A tryptophan in a loop of the target, a DUF3305 domain-containing protein from Methylophaga, is the most distinctive residue of this site. Several side chains of a helical, 67-residue minibinder gather around it.

Target sequence: MQDSPSDHFNASPVLLKRPSQSRWSSFTWQLLGIQPAIANEVIEKARQDGELLSLPAMRIQLYPQFCEAYHVNLTSNQPGVYLVCQDAPAAEQPRPLLLTVDFDEAASYMEAGQQVLEAPLAGELCVWLERYVIAHYRPQAPKKRRRQNWQPEQEQS

Starting binder: PEIRLSDPEILEAFIDYVEDQIGENPANRRYGERAIRLAREDPAEAQRRFRYMFRRFVRAYRAVQAQ

In silico complex, binder last:
């Protein structure tokens, strides 16, 4: 009997809005992480160092063909989870578009003008992603070989 | 007035802006460092290739100037 991990993970991003000493903005937004709990609405909490904002649950969707990107993330110096947001003034609440663990996907949105926030890939999310990669990752795509008329020479003449 | 990355004052401010963005959010590092390198070598080309980043910088720069 084989246990296969789900190909999706529902999580609420947790953000911190805090005052910034930057000459470029009065506030900065930081992605602190994600929570596996399901939230249907924005939840706000005041904190000593700013305002905590828990966004409604978002879906992280995985695909077998992108496991190399997930593997690269997991084995990098700083494994991350990425929240892609619409470009908006810094004083406004971030408007999420996508939650992903594929940095190449996040980077493509950044190049198209969107904002990307990063948090450490940790906890249940990290375990889930590791299991998915173990289950689906093939470093090379399987070659399509015909049965008895396969050409062994292609692999070792 | 039109803001051009080829203006030395604008270039210095742009680099400071991008370095600040990298410091606040490491996800920006690789893309931001590429923008800084090209801006130092060929600011007109950097302005074209990184137009969204430049437009966001101009918005922030004008907000600072209006204070």
């Amino acid at each position: 009997m084989q246990d296969s991990p789900s190909d999706h993970f529902n999580a609420s991003p947790v953000l911190l809005k805090r005052p910034s000493q930057s000459r470029w903005s009065s506030f900065t937004w930081q992605l602190l992480g994600i929570q596996p709990a399901i939230a249907n609405e924005v939840i706000e909490k005041a904190r000593q160092d700013g305002e905590l904002l828990s966004l409604p649950a978002m879906r992280i969707q995985l695909y077998p063909q992108f496991c190399e990107a997930y593997h690269v993330n997991l084995t990098s110096n700083q494994p991350g989870v990425y929240l892609v947001c619409q470009d908006a003034p810094a004083a406004e609440q971030p408007r999420p578009l996508l939650l992903t663990v594929d940095f190449d996907e996040a980077a493509s949105y950044m190049e198209a003008g969107q904002q990307v926030l990063e948090a450490p890939l940790a906890g249940e999310l990290c375990v889930w992603l590791e299991r998915y990669v173990i289950a689906h990752y093939r470093p090379q795509a399987p070659k399509k070989r015909r049965r008895q008329n396969w050409q062994p020479e292609q692999e070792q003449s | 007035p039109e803001i051009r990355l080829s203006d030395p004052e604008i270039l210095e401010a742009f680099i400071d802006y991008v370095e600040d963005q990298i410091g606040e959010n490491p996800a920006n590092r690789r893309y931001g460092e590429r923008a800084i390198r090209l801006a130092r070598e060929d600011p007109a080309e950097a302005q074209r290739r990184f137009r969204y980043m430049f437009r966001r910088f101009v918005r922030a720069y004008r907000a600072v100037q209006a204070q």

The binder's first and fourth helices flank that tryptophan, Trp24. Its second helix lies by target Met110, Glu111 and Val116, and its fourth also reaches target Asp87 and Gly113. All structures and binding effects here come from a model, so experiments might show something different. Each variant is compared with the working design, the best so far, and every substitution is in the binder.

## Variant 1

What follows from changing tyrosine 52 to histidine and arginine 56 to glutamate?

Prediction: Computed binding goes down sharply. His52 keeps the tyrosine's contacts with target Ala112 and Gly113. Arg56, however, formed a salt bridge with target Asp87 and a hydrogen bond to the Gly113 backbone. Glutamate loses both and puts negative charge near Asp87, a plausible reason the binder shifts.

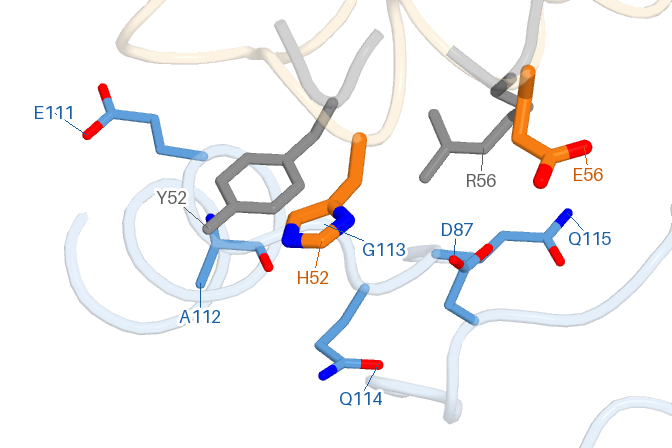
Tyrosine 52 to histidine and arginine 56 to glutamate near target Asp87 and Gly113, with old side chains gray, new ones orange and target residues blue. Only one of the repeated predictions is pictured each time, with dashes for its possible hydrogen bonds; some don't hold up in repeat predictions, and the text doesn't count them.

## Variant 2

How does the binder fare with aspartate 16 to tyrosine and asparagine 25 to serine?

Prediction: The pair is predicted to be very harmful, and the model cannot place the binder reliably. Asp16 hydrogen-bonded to target Trp24, and Asn25 to the target's Val116 backbone. Tyrosine may be too bulky, or serine too short, to preserve those bonds.

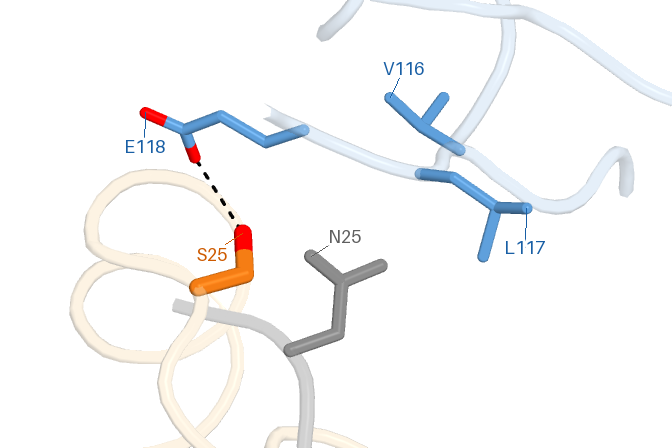
Asparagine 25 to serine, beside target Val116, Leu117 and Glu118.

## Variant 3

What if aspartate 16 goes to asparagine, alanine 27 to threonine, phenylalanine 57 to alanine and tyrosine 61 to lysine?

Prediction: By the model, this variant is far less likely to bind, and its position is uncertain. Ala27 touched target Val116, while the other three met target Trp24. Removing two aromatic neighbors of that tryptophan together may be costly.

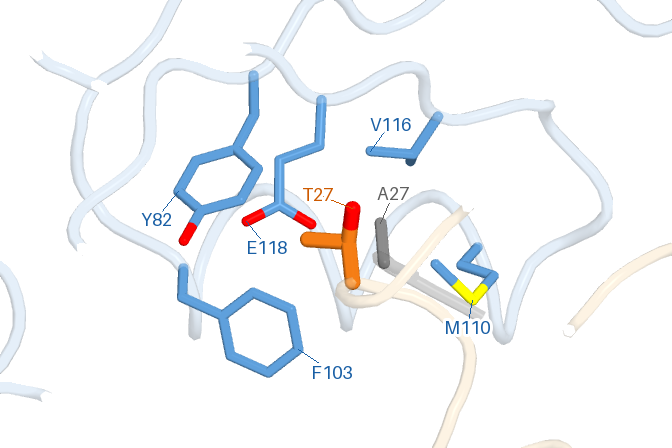
Alanine 27 to threonine, overlaid on the earlier pose near target Phe103, Met110 and Val116.

## Variant 4

What comes of glutamate 24 to lysine, arginine 34 to isoleucine, arginine 59 to serine and alanine 60 to glutamine?

Prediction: Computed binding falls steeply. Glu24's hydrogen bonds to target Ser20 and Thr28 disappear, as do the salt bridges from Arg34 to target Glu111 and Arg59 to target Asp87. The binder shifts, and Gln60's new bonds to the target backbone at Trp24 and Ala90 apparently cannot compensate.

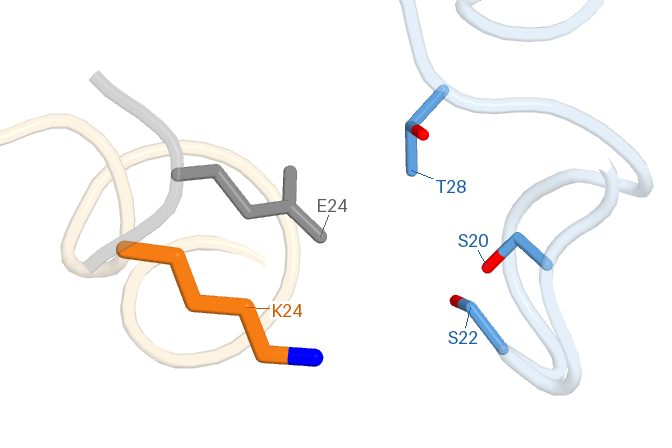
Glutamate 24 to lysine, near target Ser20, Ser22 and Thr28.

## Variant 5

What is the effect of alanine 13 to leucine with tyrosine 31 to asparagine?

Prediction: The model rates this as very harmful. Leu13 still touches target Trp24. Tyr31 lay against target Met110 and Glu111, whereas the smaller asparagine keeps only Met110, adding a bond to its backbone. Lost ring surface may matter, as may the loss of Arg56's salt bridge to target Asp87.

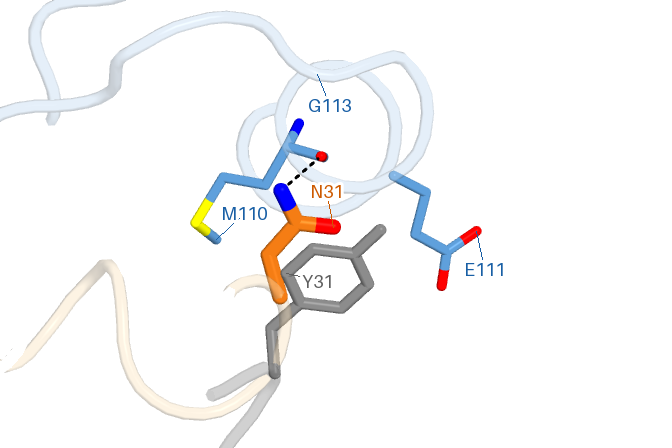
Tyrosine 31 to asparagine, beside target Met110 and Glu111.

## Variant 6

What happens with aspartate 20 to glutamate, glutamate 24 to valine, tyrosine 31 to tryptophan and arginine 56 to glutamine?

Prediction: Binding becomes much less likely in the model, which finds no dependable placement. Valine cannot make Glu24's hydrogen bonds, and glutamine lacks Arg56's charge for target Asp87. The larger side chains at binder positions 20 and 31 cannot be judged separately here.

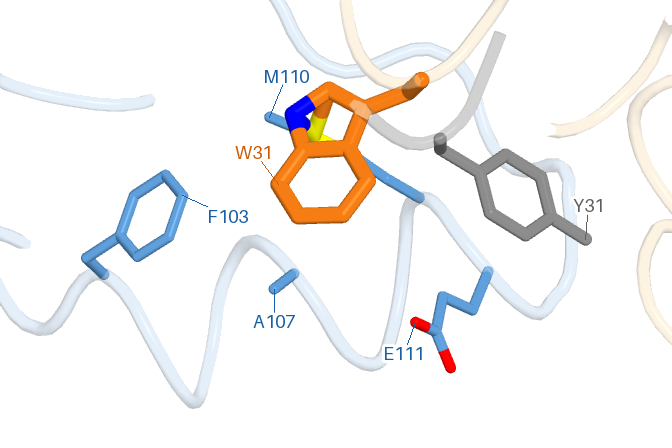
Tyrosine 31 to tryptophan, near target Phe103, Ala107, Met110 and Glu111.

## Variant 7

How do tyrosine 17 to isoleucine, arginine 34 to aspartate, arginine 59 to lysine and valine 64 to tryptophan play out?

Prediction: Computed binding goes down. Ile17 and Trp64 still meet target Trp24, but the binder's Asp16 and Asp20 no longer rest against it. Neither Asp34 nor Lys59 keeps its predecessor's salt bridge, to target Glu111 and Asp87 respectively, which may contribute.

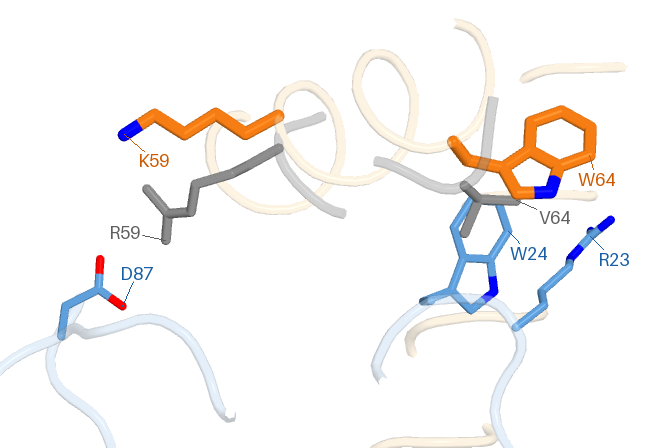
Valine 64 to tryptophan and arginine 59 to lysine, with target Arg23, Trp24 and Asp87.

## Variant 8

What results from alanine 27 to phenylalanine with tyrosine 52 to histidine?

Prediction: The pair is predicted to be helpful. Ala27's packing was limited to target Val116, while phenylalanine also reaches Tyr82, Phe103, Ala106, Ala107 and Met110. His52 keeps the old contacts, so filling this hydrophobic pocket is the likelier cause, even as binder Glu24 loses its hydrogen bonds. Both substitutions enter the working design.

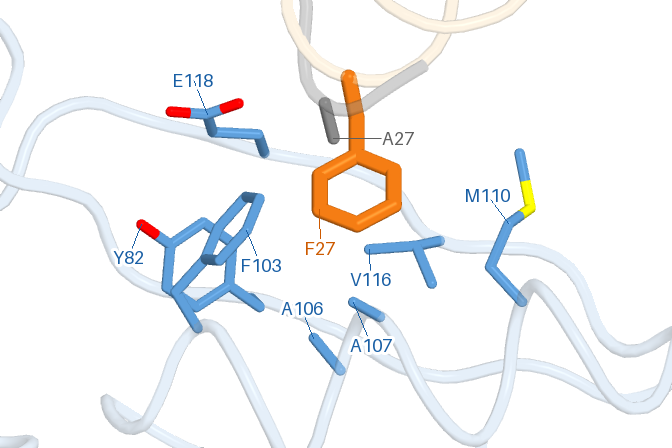
Alanine 27 to phenylalanine, among target Tyr82, Phe103, Ala106, Ala107, Met110 and Val116.

## Variant 9

What about aspartate 16 to histidine, proline 26 to serine, arginine 56 to leucine and alanine 60 to isoleucine?

Prediction: Computed binding drops heavily, with no trustworthy arrangement of the complex. In the working design, Asp16 pairs with target Arg23 and Arg56 with target Asp87, and neither replacement supplies the matching charge. Pro26 touched target Glu118, and Ala60 only grazed Trp24.

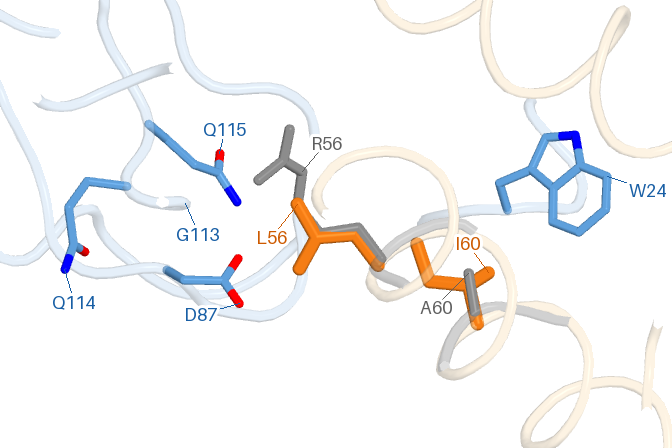
Arginine 56 to leucine and alanine 60 to isoleucine, overlaid on the earlier pose near target Trp24, Asp87 and Gly113.

## Variant 10

What does aspartate 20 to glutamate do alone?

Prediction: It is predicted to be harmless, with no real gain. The longer acid still hydrogen-bonds to target Ser22 and lies against Trp24, so either length seems to serve. The working design keeps aspartate.

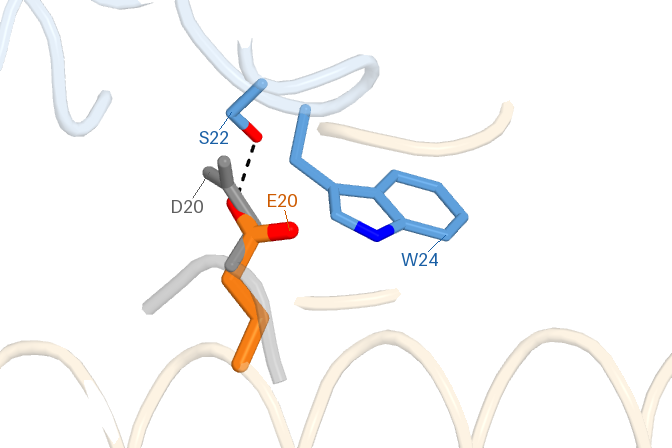
Aspartate 20 to glutamate, beside target Ser22 and Trp24.

## Variant 11

Where do glutamate 24 to glutamine, asparagine 28 to threonine, glutamate 45 to arginine and arginine 56 to lysine lead?

Prediction: Computed binding goes up. Lys56 gives up the salt bridge to target Asp87 but hydrogen-bonds to the target backbone at Gln114 as well as Gly113, and backbone carbonyls suit its positive tip. Binder Thr28 settles against target Met110, which asparagine only brushed. Gln24 and Arg45 make no lasting contact. Credit cannot be divided, and all four are carried forward.

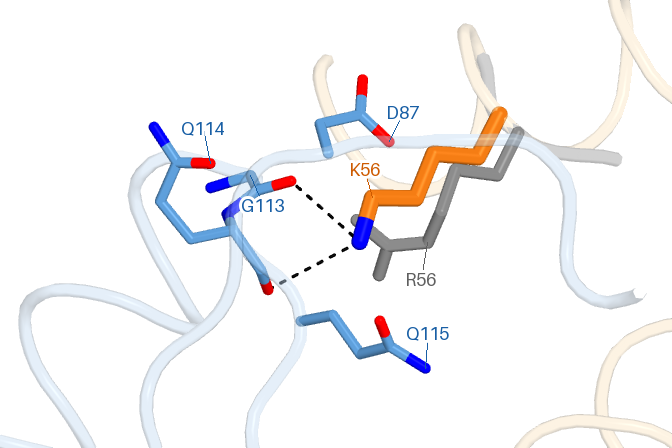
Arginine 56 to lysine, near target Asp87, Gly113 and Gln114.

## Variant 12

How does the model respond to tyrosine 17 to histidine with phenylalanine 27 to arginine?

Prediction: It finds the variant far less likely to bind. His17 stays against target Trp24. Arg27 abandons the hydrophobic pocket for a salt bridge with target Glu118 and hydrogen bonds to Tyr82 and the Gln78 backbone, and the binder shifts. These polar contacts seem a poor exchange for a buried ring.

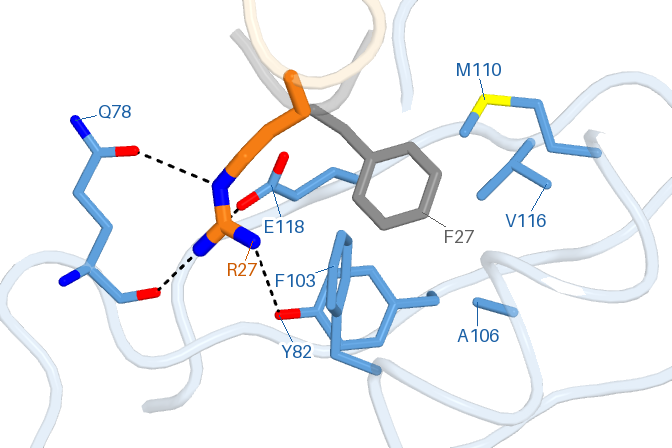
Phenylalanine 27 to arginine, with target Gln78, Tyr82, Phe103 and Glu118.

## Variant 13

What follows from proline 26 to aspartate, phenylalanine 57 to lysine, arginine 59 to serine and tyrosine 61 to proline?

Prediction: The set is predicted to be severely harmful, leaving the binder's placement unresolved. It removes two rings from target Trp24 and Arg59's partnership with target Asp87. Proline could also disrupt the fourth helix, and Asp26 might repel target Glu118.

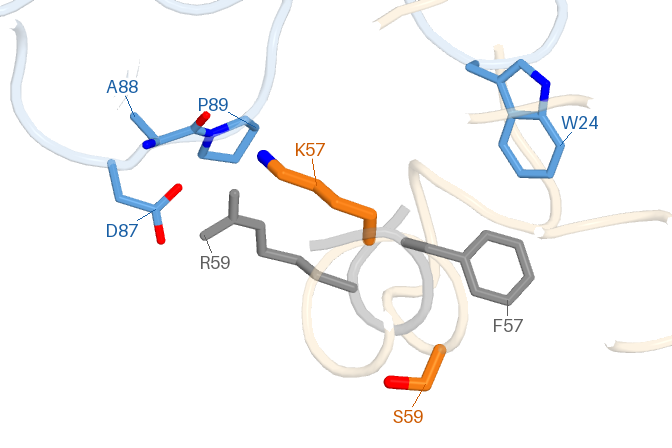
Arginine 59 to serine and phenylalanine 57 to lysine, overlaid on the earlier pose near target Trp24 and Asp87.

## Variant 14

What happens with just tyrosine 61 to arginine?

Prediction: The binder is more likely to bind, by the model. Arginine lies against target Trp24 as tyrosine did, and its flat, charged end can interact favorably with an aromatic ring. Binder Asp16 also regains its salt bridge to target Arg23. Other contacts are lost, so the cause is uncertain. Arg61 joins the working design.

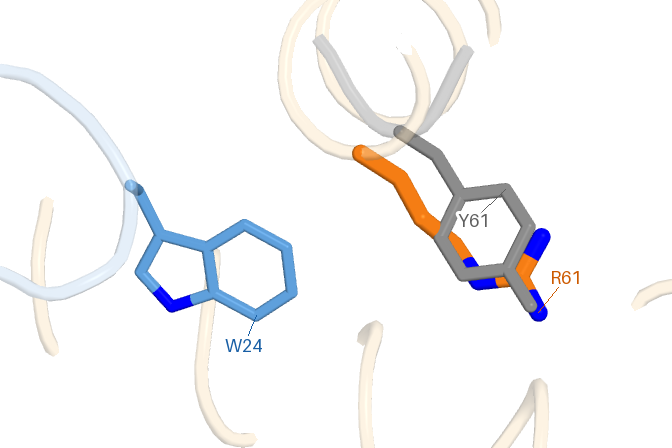
Tyrosine 61 to arginine, beside target Trp24.

## Variant 15

What is the result of isoleucine 10 to valine, phenylalanine 27 to alanine, methionine 53 to leucine and glutamine 65 to leucine?

Prediction: Computed binding declines. Ala27 only skims the pocket that phenylalanine filled. The other three positions have no stable target contact before or after, making the emptied pocket the likeliest explanation. The binder's Lys56 also loses its bond to target Gln114, and Arg61 leaves Trp24.

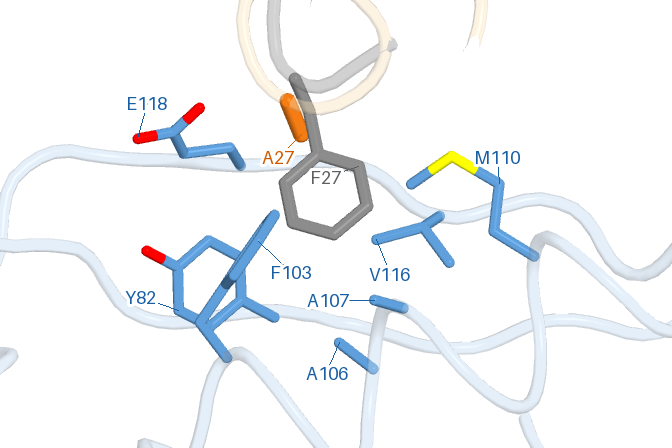
Phenylalanine 27 to alanine, among target Tyr82, Phe103, Met110 and Val116.

## Variant 16

How about alanine 13 to glutamate with glutamine 24 to methionine?

Prediction: Computed binding stays about level. Glu13 touches target Trp24 as alanine did, while Met24 has only glancing contact with target Thr28, where glutamine rested. Both positions appear tolerant, and neither substitution is kept.

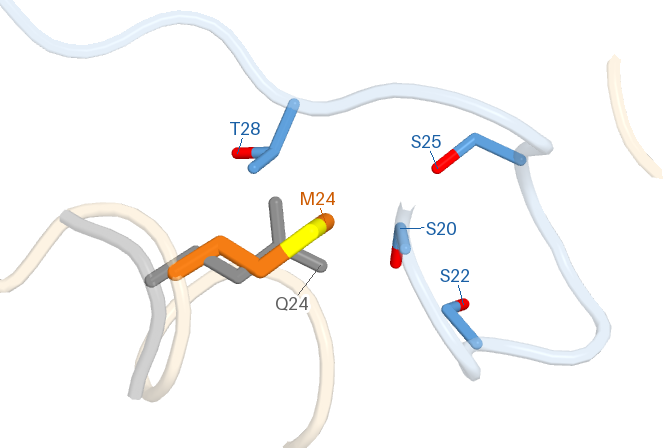
Glutamine 24 to methionine, near target Ser20 and Thr28.

## Variant 17

What comes of phenylalanine 27 to leucine, tyrosine 31 to methionine, histidine 52 to lysine and lysine 56 to arginine?

Prediction: Together they are predicted to be very harmful. Leu27 stays in the pocket but misses target Tyr82, Met31 keeps the tyrosine's partners, and Lys52 loses target Ala112. Arg56 restores the salt bridge to target Asp87 at the expense of the Gln114 bond. Losing three rings may matter, though these modest contact changes do not fully explain the drop.

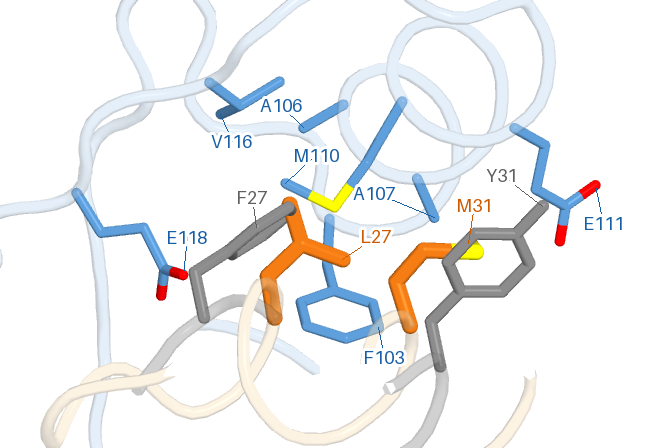
Phenylalanine 27 to leucine and tyrosine 31 to methionine, near target Phe103, Met110 and Glu111.

## Variant 18

What do alanine 13 to methionine and lysine 56 to leucine bring?

Prediction: Computed binding goes down a long way. Met13 maintains contact with target Trp24. Leu56 touches target Asp87 but cannot hydrogen-bond to the Gly113 and Gln114 backbone, which is probably the main loss.

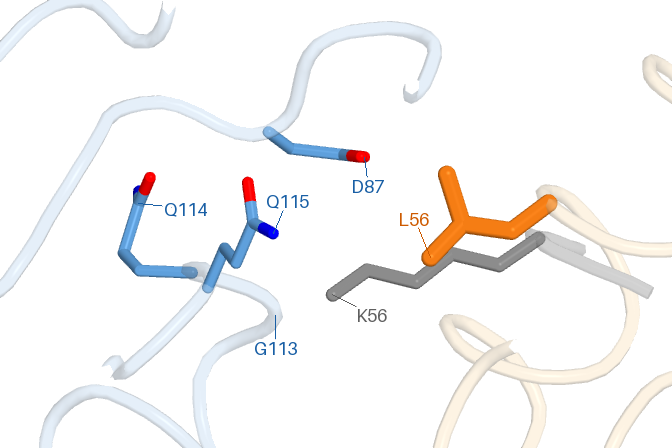
Lysine 56 to leucine, near target Asp87, Gly113 and Gln114.

## Variant 19

What is the effect of histidine 52 to phenylalanine?

Prediction: The model finds it harmless. Either ring lies against target Ala112 and Gly113, suggesting that shape matters more than polarity here. Binder Arg61 loses contact with target Trp24 without evident cost. Histidine stays.

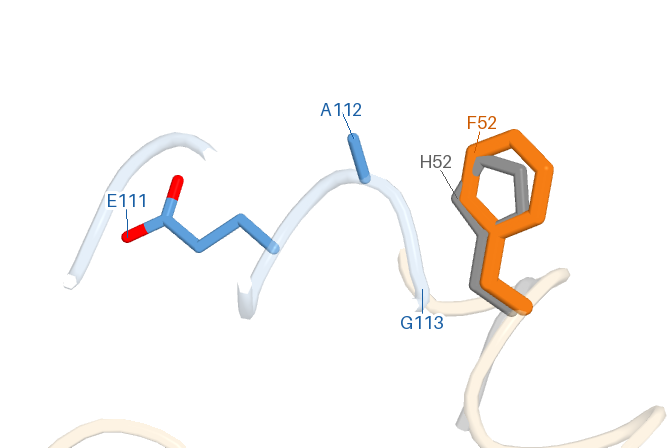
Histidine 52 to phenylalanine, beside target Ala112 and Gly113.

## The resulting design

The best design overall is variant 14, which carries Gln24, Phe27, Thr28, Arg45, His52, Lys56 and Arg61. By the model, it is far more likely to bind than the starting binder, and its interface is predicted with confidence.

Final binder: PEIRLSDPEILEAFIDYVEDQIGQNPFTRRYGERAIRLAREDPARAQRRFRHMFRKFVRARRAVQAQ

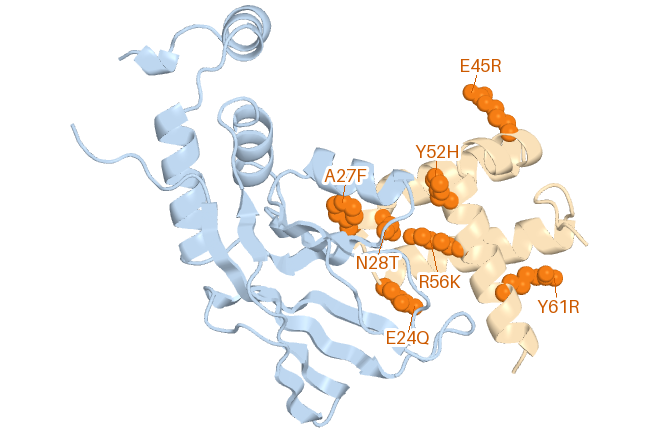
The whole final complex, with the target pale blue, the binder pale orange and side chains that differ from the start as orange spheres.

## What this target wants

The predictions favor a large hydrophobic ring at binder position 27, filling the pocket formed by target Tyr82, Phe103, Ala106, Ala107, Met110 and Val116. Nearby, the favored design has Tyr31 and Thr28 against target Met110, and Asn25 bonded to the Val116 backbone. Binder position 52 accepts histidine or phenylalanine.

At binder position 56, they favor a positive hydrogen-bond donor facing target Asp87 and the Gly113 backbone, with lysine in the best design. Arg59 supplies a salt bridge to Asp87.

Around target Trp24, the favored binder keeps Tyr17, Phe57 and Val64, with Asp16 and either acid at position 20 providing hydrogen bonds. Arginine is preferred to tyrosine at 61, while binder positions 13 and 24 allow some variety.

The predictions argue against a small or charged side chain at binder position 27, an acidic or uncharged one at 56, and removing several rings or salt bridges at once. These warnings come from combined substitutions, so each is an inference about the individual position.